# Nanobody design against the ChpT C-terminal domain

The target is a histidine phosphotransferase ChpT C-terminal domain-containing protein from Paracoccaceae.

Target sequence: MTQDDLAGLVAVRICHDLVNPVGAIGNAADLMHELAGADTREELELVRQSATRASAMLRLLRLAFGAPADGTGGMSRSELHDVVMEGLGSRHVEMRWSGLEGPAVGLPAARCMALMALCGRSLLGMRGRITVTMAFDGAWPTGLAAEGESATLDADARAWLSGEPTHRLPEPRRVELALLPGALAAAGARLVSRSAPGSVLLTALPA

Starting nanobody, numbered sequentially: DVQLVESGGGLVQPGGSLRLSCAASESIFSINTMAWYRQGPGEQRELVAVITDDGDSAYADSVKGRFTISRDNAKNMVYLLMSNLRPEDTAVYYCNRFVYEPWGQGTQVTVSS

Co-folded model of the target and the binder:
């Protein structure tokens, strides 16, 4: 699979993820127009919530899918945590982080950690817990566990995460699984993935 | 909680060595990356070293070259060989699955003259 193939899937994924919050903004605005001076507090609140949701999703997707950084910038661990937490926005998923008190991480590593979170969310299914552990004094090792009744590492996911270049293209909703190995390699790391009933484990190690 | 037991800590002079051991149940060891963590007085718990189920390891920068993590999957044991110990290595050391809770009791390492 080529970089151009993945770019198209990323574009479809971004458009798909934004359809609902943007649609909600439009519907609320149309209803406010129809109400012409009546009380529109509920509609305005829906606009506000939907815009906030869309913005949070965009920050996460921009970090995870954005252009490669030149490697000179960094992101504080608290900012990384907030971008991921707000962007995933899952009331059905508990997320825990440790290692947030360490130094800022380089942007290539931050991108990898955002991608790992998207992968963990995808592999978790409907409900459960995602736990992230960061190294205290550097980017690696970093680990992620996805735990839940539906958590699974199916054969396609295993192939994409292993970096198998000839494996079929993912659906747009799973594109992060194919992107993660290359992003890790660019950041000087590699991935070990494992699963057991109800859990999936991703470990990023120095290359 | 009682599924992990750390041992091997003690009092040692600077420059000395200790070997820590961690016994765990097979359900903990199976596919898991195992880790050693430490927590000094008044400090946050920090990652020291990890080792994957097939033997790949990684270390915090502060211990690289001085500490070696190893595992024996047949015995469900993880070890941390600590060499050239320094006073800043003084901490309670904990073994666990990388990423997970709960924690065991830990084993105290004290480095002082």
């Amino acid at each position: 699979m080529t970089q151009d193939d993945l770019a198209g899937l990323v574009a479809v994924r971004i458009c798909h993820d934004l359809v609902n919050p943007v649609g909600a903004i439009g519907n609320a605005a149309d209803l406010m127009h129809e109400l012409a001076g009546a009380d529109t507090r509920e509609e305005l609140e829906l606009v506000r919530q939907s815009a906030t949701r869309a913005s949070a999703m965009l920050r996460l997707l921009r970090l995870a899918f954005g252009a490669p950084a030149d490697g000179t910038g960094g992101m504080s661990r608290s900012e990384l945590h907030d971008v991921v937490m707000e962007g995933l926005g899952s009331r059905h998923v508990e997320m825990r982080w440790s290692g947030l008190e360490g130094p800022a991480v380089g942007l290539p590593a931050a991108r990898c950690m955002a991608l790992m979170a998207l992968c963990g969310r995808s592999l978790l299914g409907m409900r459960g817990r995602i736990t992230v552990t960061m190294a205290f004094d550097g980017a690696w090792p970093t680990g992620l566990a996805a735990e839940g009744e539906s958590a699974t590492l199916d054969a396609d996911a295993r192939a994409w995460l292993s970096g198998e270049p000839t494996h079929r293209l993912p659906e747009p909703r799973r594109v992060e699984l194919a992107l993660l190995p290359g992003a890790l390699a660019a950041a000087g790391a590699r991935l070990v993935s494992r699963s057991a009933p109800g859990s999936v484990l991703l470990t990023a190690l120095p290359a | 909680d009682v599924q992990l037991v750390e041992s091997g800590g003690g009092l040692v002079q600077p420059g000395g060595s200790l070997r820590l051991s961690c016994a765990a149940s097979e359900s903990i060891f199976s596919i898991n990356t195992m880790a050693w963590y430490r927590q000094g007085p008044g400090e946050q718990r920090e990652l020291v070293a990890v080792i994957t189920d097939d033997g790949d390891s990684a270390y915090a920068d502060s211990v690289k070259g001085r500490f070696t993590i190893s595992r024996d999957n047949a015995k469900n044991m993880v070890y941390l060989l600590m060499s050239n110990l320094r006073p800043e290595d003084t901490a309670v050391y904990y073994c666990n699955r990388f990423v997970y809770e709960p924690w065991g009791q830990g084993t105290q390492v004290t480095v002082s003259s």

All structures and binding effects here are computed predictions, not experimental findings.

## Variant 1

Problem: The binder's CDR3 residue Phe98 lies against target Thr133, Pro141, Thr142, Gly143 and Thr203. What does Phe98Leu do?

Solution: It brings a predicted loss and is dropped. Leucine adds a backbone hydrogen bond to target Thr133 but loses Pro141 and Thr142. The broader aromatic ring probably covers this patch better.

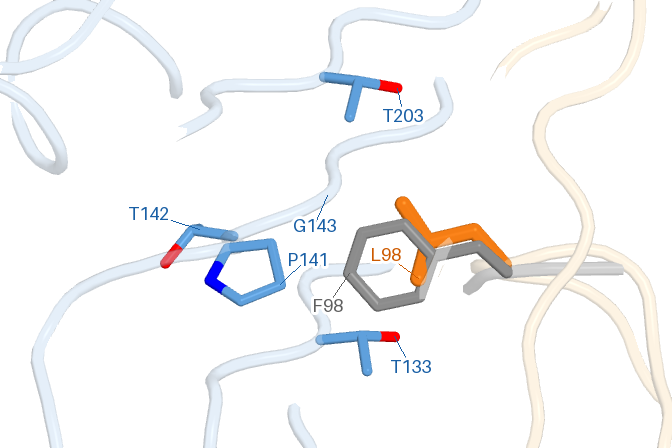
Phe98Leu near target Thr133, Pro141 and Thr203, with the old side chain gray, the new one orange and target residues blue. Dashes in these pictures mark polar contacts in a single prediction; the text follows the consensus of the predictions, so the two can differ.

## Variant 2

Problem: In the binder's CDR1, Asn32 only grazes target Leu201. Does Asn32Asp matter?

Solution: The modelled interface deteriorates, so asparagine stays. Aspartate finds no lasting partner, and binder Ile31 and Tyr100 both lose target Leu201. A charge may be unwelcome beside this nonpolar residue.

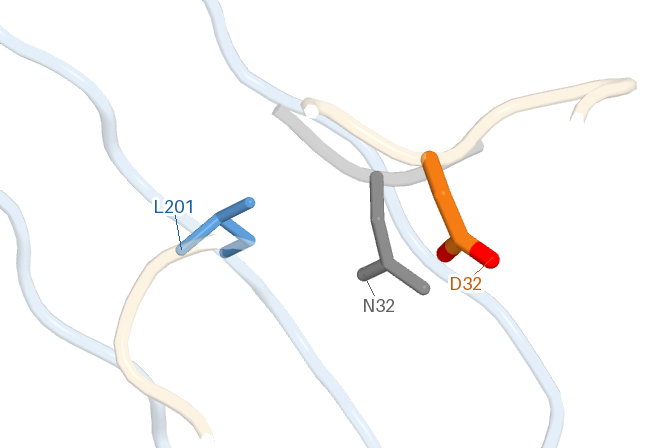
Asn32Asp beside target Leu201.

## Variant 3

Problem: The binder's CDR2 residue Ala58 touches target Pro141 and Pro206. How does Ala58Leu fare?

Solution: A large predicted loss rules it out. No reliable binding arrangement emerges, so contacts cannot explain the result, though leucine's branched shape may fit poorly here.

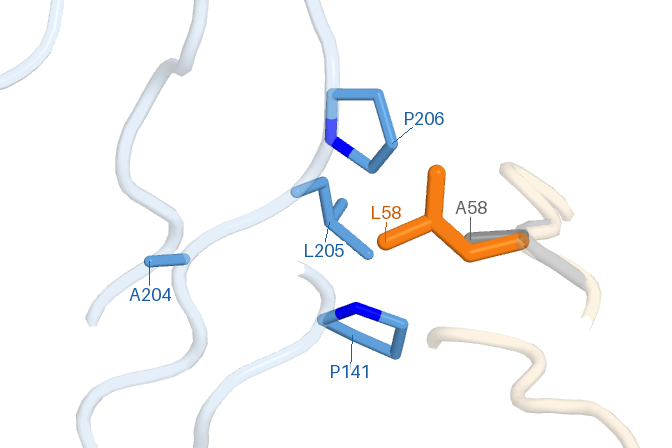
Ala58Leu overlaid on the incumbent's pose, near target Pro141 and Pro206.

## Variant 4

Problem: Binder Val99, in CDR3, meets target strand residues Thr131, Gly143, Leu144 and Ala145. What follows from Val99Pro?

Solution: It is predicted to stabilize the complex greatly and becomes the incumbent. Proline keeps those contacts and adds a backbone hydrogen bond to target Thr133. Binder Tyr100 and Glu101 gain hydrogen bonds to target Glu147 and Ser98, respectively, although binder Thr33 loses its bond to target Thr203. The rigid ring plausibly holds CDR3 in a matching shape.

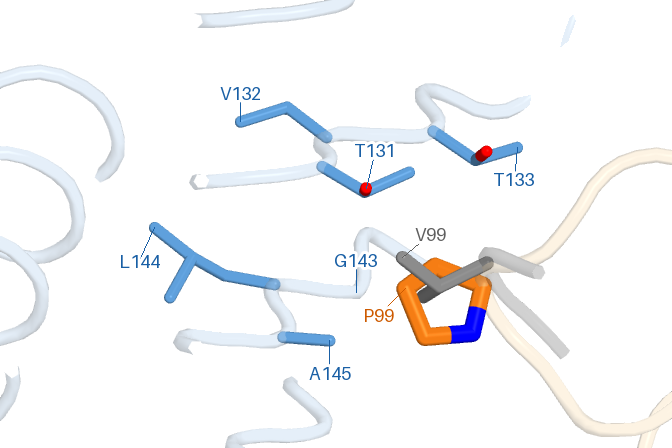
Val99Pro against target Thr131, Thr133, Gly143, Leu144 and Ala145.

## Variant 5

Problem: Binder Pro99 now rests on target Thr131, Thr133, Gly143, Leu144 and Ala145. What about Pro99Glu?

Solution: The predicted loss is large, and proline stays. The variant cannot be placed with confidence. Glutamate probably both loosens the loop and buries a charge against an uncharged patch.

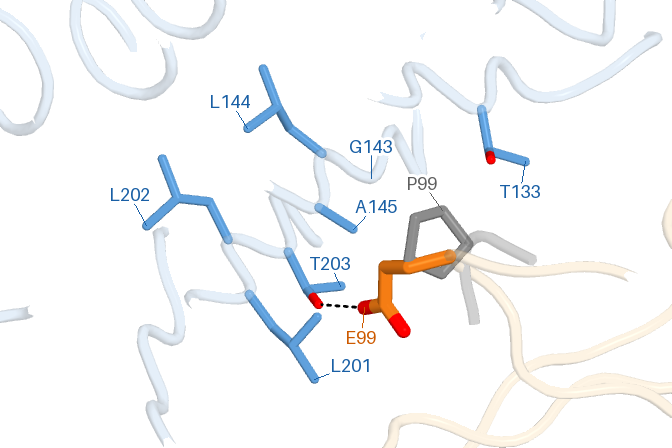
Pro99Glu near target Thr133, Gly143, Leu144 and Ala145.

## Variant 6

Problem: The binder's CDR2 residue Asp56 forms a salt bridge with target Arg190. How does Asp56Tyr compare?

Solution: It is predicted to destabilize the complex and is discarded. Tyrosine leans on target Arg190 and Leu205, which in this background apparently does not repay the lost charge pair.

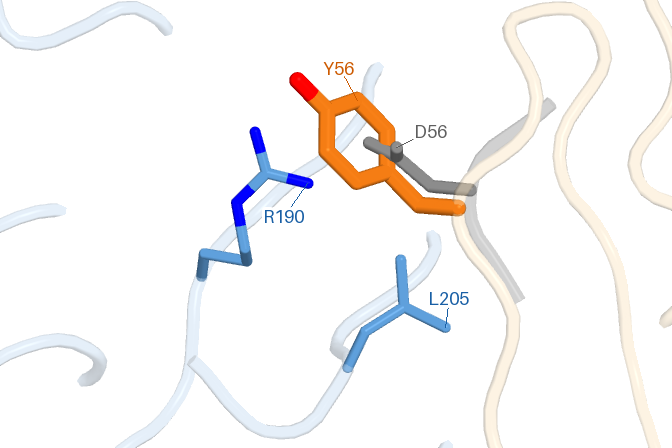
Asp56Tyr beside target Arg190 and Leu205.

## Variant 7

Problem: Binder Tyr100, in CDR3, touches target Thr131 and Ala145 and hydrogen-bonds to Glu147. What does Tyr100His change?

Solution: The prediction is essentially level, so the incumbent stands. Histidine keeps the bond to target Glu147 but gives up Thr131 and Ala145. New links, from binder Arg97 to target Glu147 and binder Thr33 to target Thr203, may compensate.

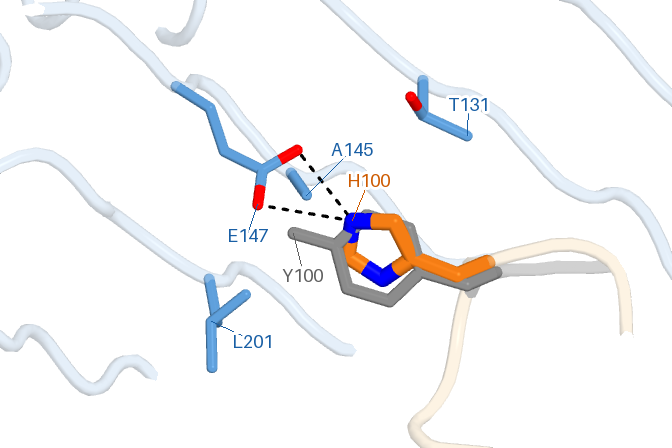
Tyr100His near target Thr131, Ala145 and Glu147.

## Variant 8

Problem: Binder Asp56 pairs with target Arg190, binder Ala58 touches target Pro141 and Pro206, and binder Tyr100 bonds to target Glu147. What does Asp56Phe/Ala58Trp/Tyr100Leu do?

Solution: The modelled interface improves, making this the incumbent. Phe56 covers target Leu205 and Pro206, Trp58 covers target Ala135 and Pro141, and Leu100 meets target Glu147 and Leu201. Binder Ile31 gains a backbone hydrogen bond to target Arg194. Added nonpolar contact may outweigh the lost polar bonds, but this variant cannot apportion the credit.

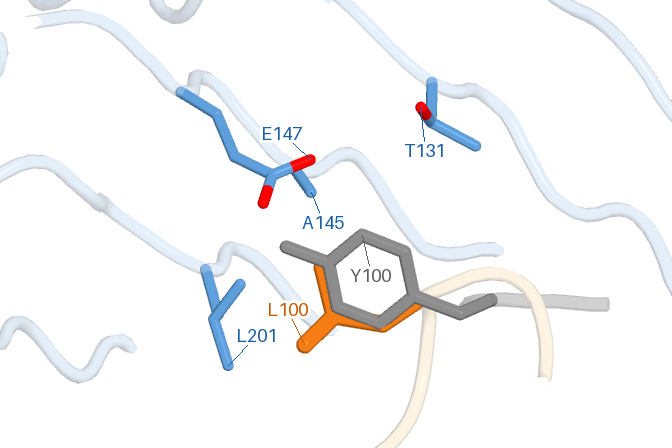
Tyr100Leu near target Ala145, Glu147 and Leu201.

## Variant 9

Problem: In the binder's CDR2, Thr52 touches target Leu205, and Trp58 lies on target Ala135 and Pro141. How does Thr52Ile/Trp58Tyr fare?

Solution: The modelled interface deteriorates sharply, and both substitutions are dropped. Each new residue keeps its predecessor's partners, and only binder Glu101's contact with target Thr131 disappears. That does little to explain so large an effect.

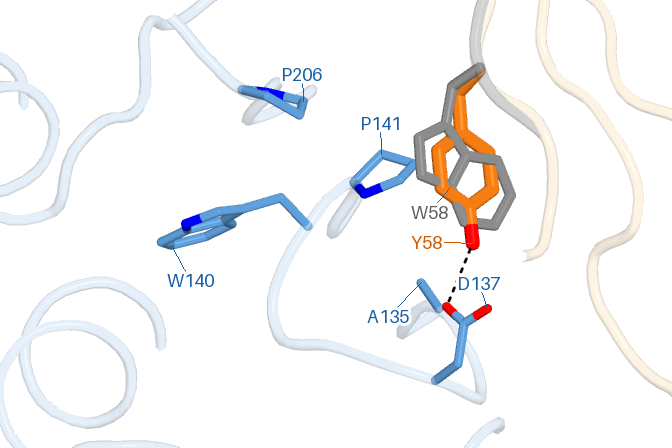
Trp58Tyr near target Ala135 and Pro141.

## Variant 10

Problem: Binder Thr52 sits by target Leu205, while binder Phe98 spans target Thr133, Pro141 to Gly143, and Thr203. What follows from Thr52Arg/Phe98Leu?

Solution: A large predicted loss leaves the incumbent in place. No dependable complex emerges. Leu98 was already unfavorable alone, and Arg52 may add crowding or repulsion from target Arg190.

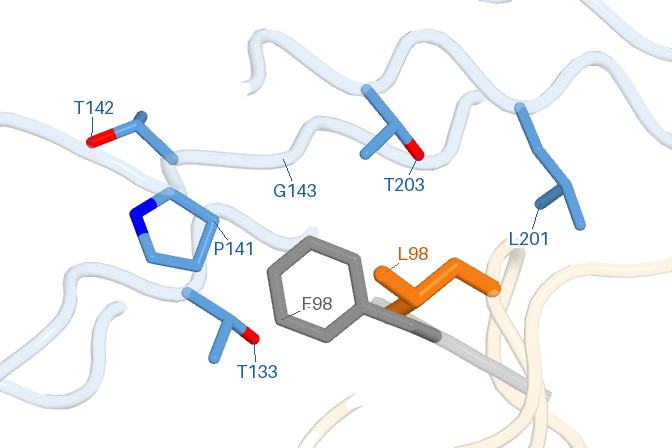
Phe98Leu overlaid on the incumbent's pose, near target Thr133, Pro141 and Thr203.

## Variant 11

Problem: Binder Trp58 contacts target Ala135 and Pro141. What does the reversion Trp58Ala do?

Solution: It is predicted to destabilize the complex severely, so tryptophan stays. Alanine touches target Pro141 and Pro206, but both it and binder Leu47 now miss target Ala135. This single substitution shows that Trp58 matters in this background, probably through its broad ring.

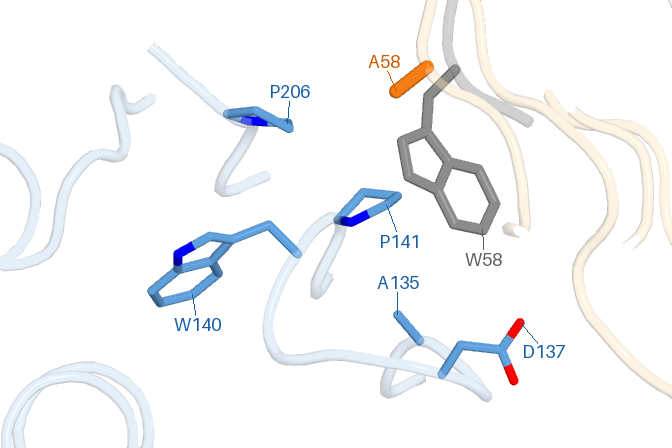
Trp58Ala near target Ala135, Pro141 and Pro206.

## Variant 12

Problem: Binder Phe56 rests on target Leu205 and Pro206, binder Ser57 has no consistent partner, and binder Phe98 covers the patch around target Gly143. What about Phe56Glu/Ser57Thr/Phe98Leu?

Solution: The result is a large predicted loss, and nothing is kept. The binder shifts position. Glu56 forms a salt bridge with target Arg190, Thr57 remains unengaged, and Leu98 retains only target Pro141 and Thr203. Removing two aromatic rings probably costs more than the bridge returns.

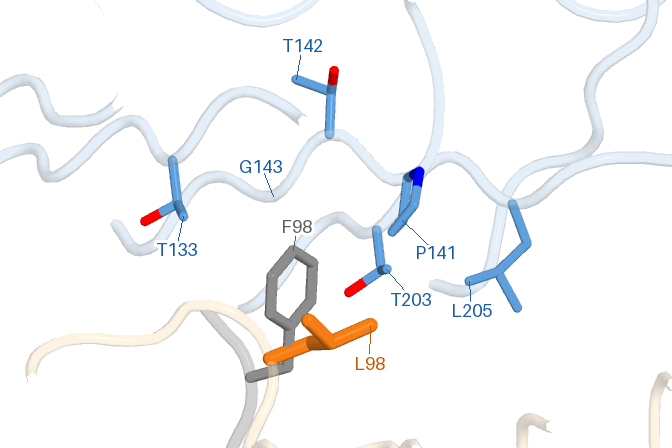
Phe98Leu near target Thr133, Pro141 and Thr203.

## Variant 13

Problem: The binder's CDR1 residue Thr33 now lacks a stable partner, and binder Thr52 touches target Leu205. How does Thr33Val/Thr52Ala compare?

Solution: A predicted gain makes it the incumbent. Val33 settles against target Val192 and Thr203, Ala52 only brushes target Leu205, and binder Asp54 gains a salt bridge with target Arg190. Valine may suit this largely nonpolar spot while alanine makes room, but neither is tested alone.

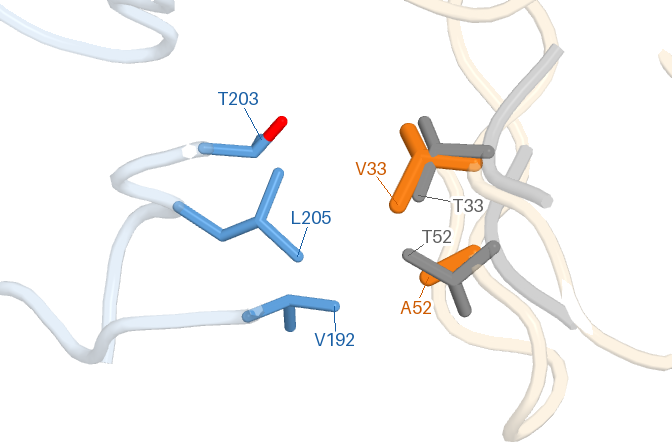
Thr33Val/Thr52Ala near target Val192, Thr203 and Leu205.

## Variant 14

Problem: Binder Pro99 makes a backbone hydrogen bond to target Thr133 and touches Gly143, Leu144, Ala145 and Leu201. What does Pro99Tyr do?

Solution: The modelled interface deteriorates greatly, so proline remains. No trustworthy placement is found. Tyrosine is probably too bulky for a site that accommodates valine and proline.

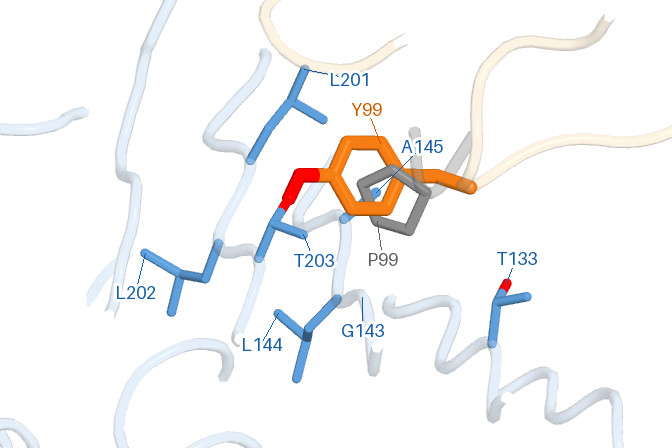
Pro99Tyr near target Thr133, Gly143, Ala145 and Leu201.

## Variant 15

Problem: Binder Ala52 brushes target Leu205, the binder's CDR3 residue Arg97 grazes target Ala196 and Leu201, and binder Pro99 bonds to target Thr133. How does Ala52Ser/Arg97Lys/Pro99Val fare?

Solution: It is predicted to destabilize the complex strongly and is set aside. The binding arrangement becomes uncertain. Undoing the favorable proline is a likely contributor, though the other substitutions may share responsibility.

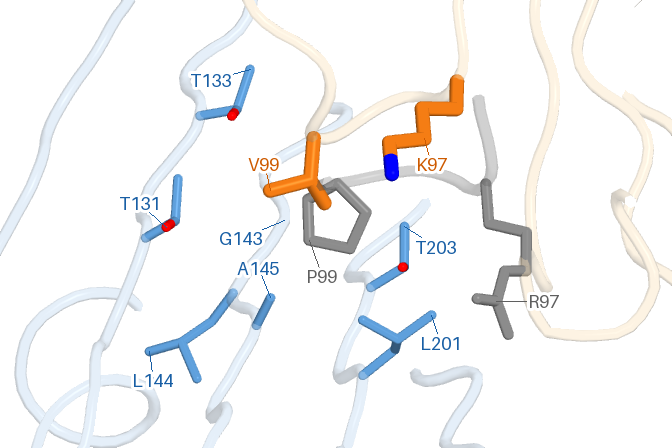
Arg97Lys/Pro99Val near target Thr133, Ala145 and Leu201.

## Variant 16

Problem: In the binder's CDR2, Asp53 and Asp54 form salt bridges with target Arg194 and Arg190, respectively, while binder Arg97 skims target Ala196 and Leu201. What follows from Asp53Trp/Asp54Trp/Arg97Trp?

Solution: The predicted loss is large, and the incumbent holds. Trp53 touches target Val192, Trp54 meets target Arg190, Val192 and Leu205, and Trp97 hardly reaches target Leu201. Both bridges vanish, and binder Val33 loses target Thr203. The rings apparently cannot replace the charge pairs.

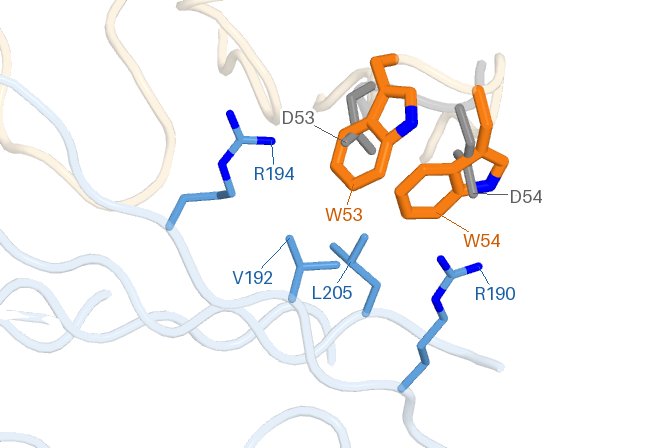
Asp53Trp/Asp54Trp near target Arg190, Val192, Arg194 and Leu205.

## The final design

Variant 13 is the best overall, with a confidently modelled interface and a large predicted gain over the start. It carries Thr33Val/Thr52Ala/Asp56Phe/Ala58Trp/Val99Pro/Tyr100Leu.

Final sequence: DVQLVESGGGLVQPGGSLRLSCAASESIFSINVMAWYRQGPGEQRELVAVIADDGFSWYADSVKGRFTISRDNAKNMVYLLMSNLRPEDTAVYYCNRFPLEPWGQGTQVTVSS

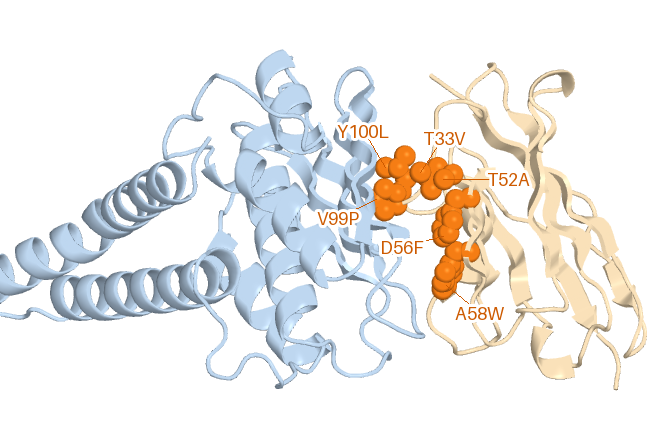
The final complex, with the target pale blue, the binder pale orange and substituted side chains as orange spheres.

## What this target wants

The predictions favor Phe98 and a compact, rigid Pro99 in CDR3, against the target surface around Thr133 and Gly143, and Trp58 in CDR2, over target Ala135 and Pro141. Single substitutions support each of these.

With less certainty, since the evidence comes from combinations, they favor nonpolar Val33, Phe56 and Leu100, a small residue at binder position 52, and acidic residues at 53 and 54 facing target Arg194 and Arg190.

They disfavor charge or bulk at binder position 99, leucine at 98, aspartate at 32, and leucine or a return to alanine at 58. Aromatic rings are no general remedy: tyrosine alone at 56 is a predicted loss, as is the tryptophan trio that removes both CDR2 salt bridges.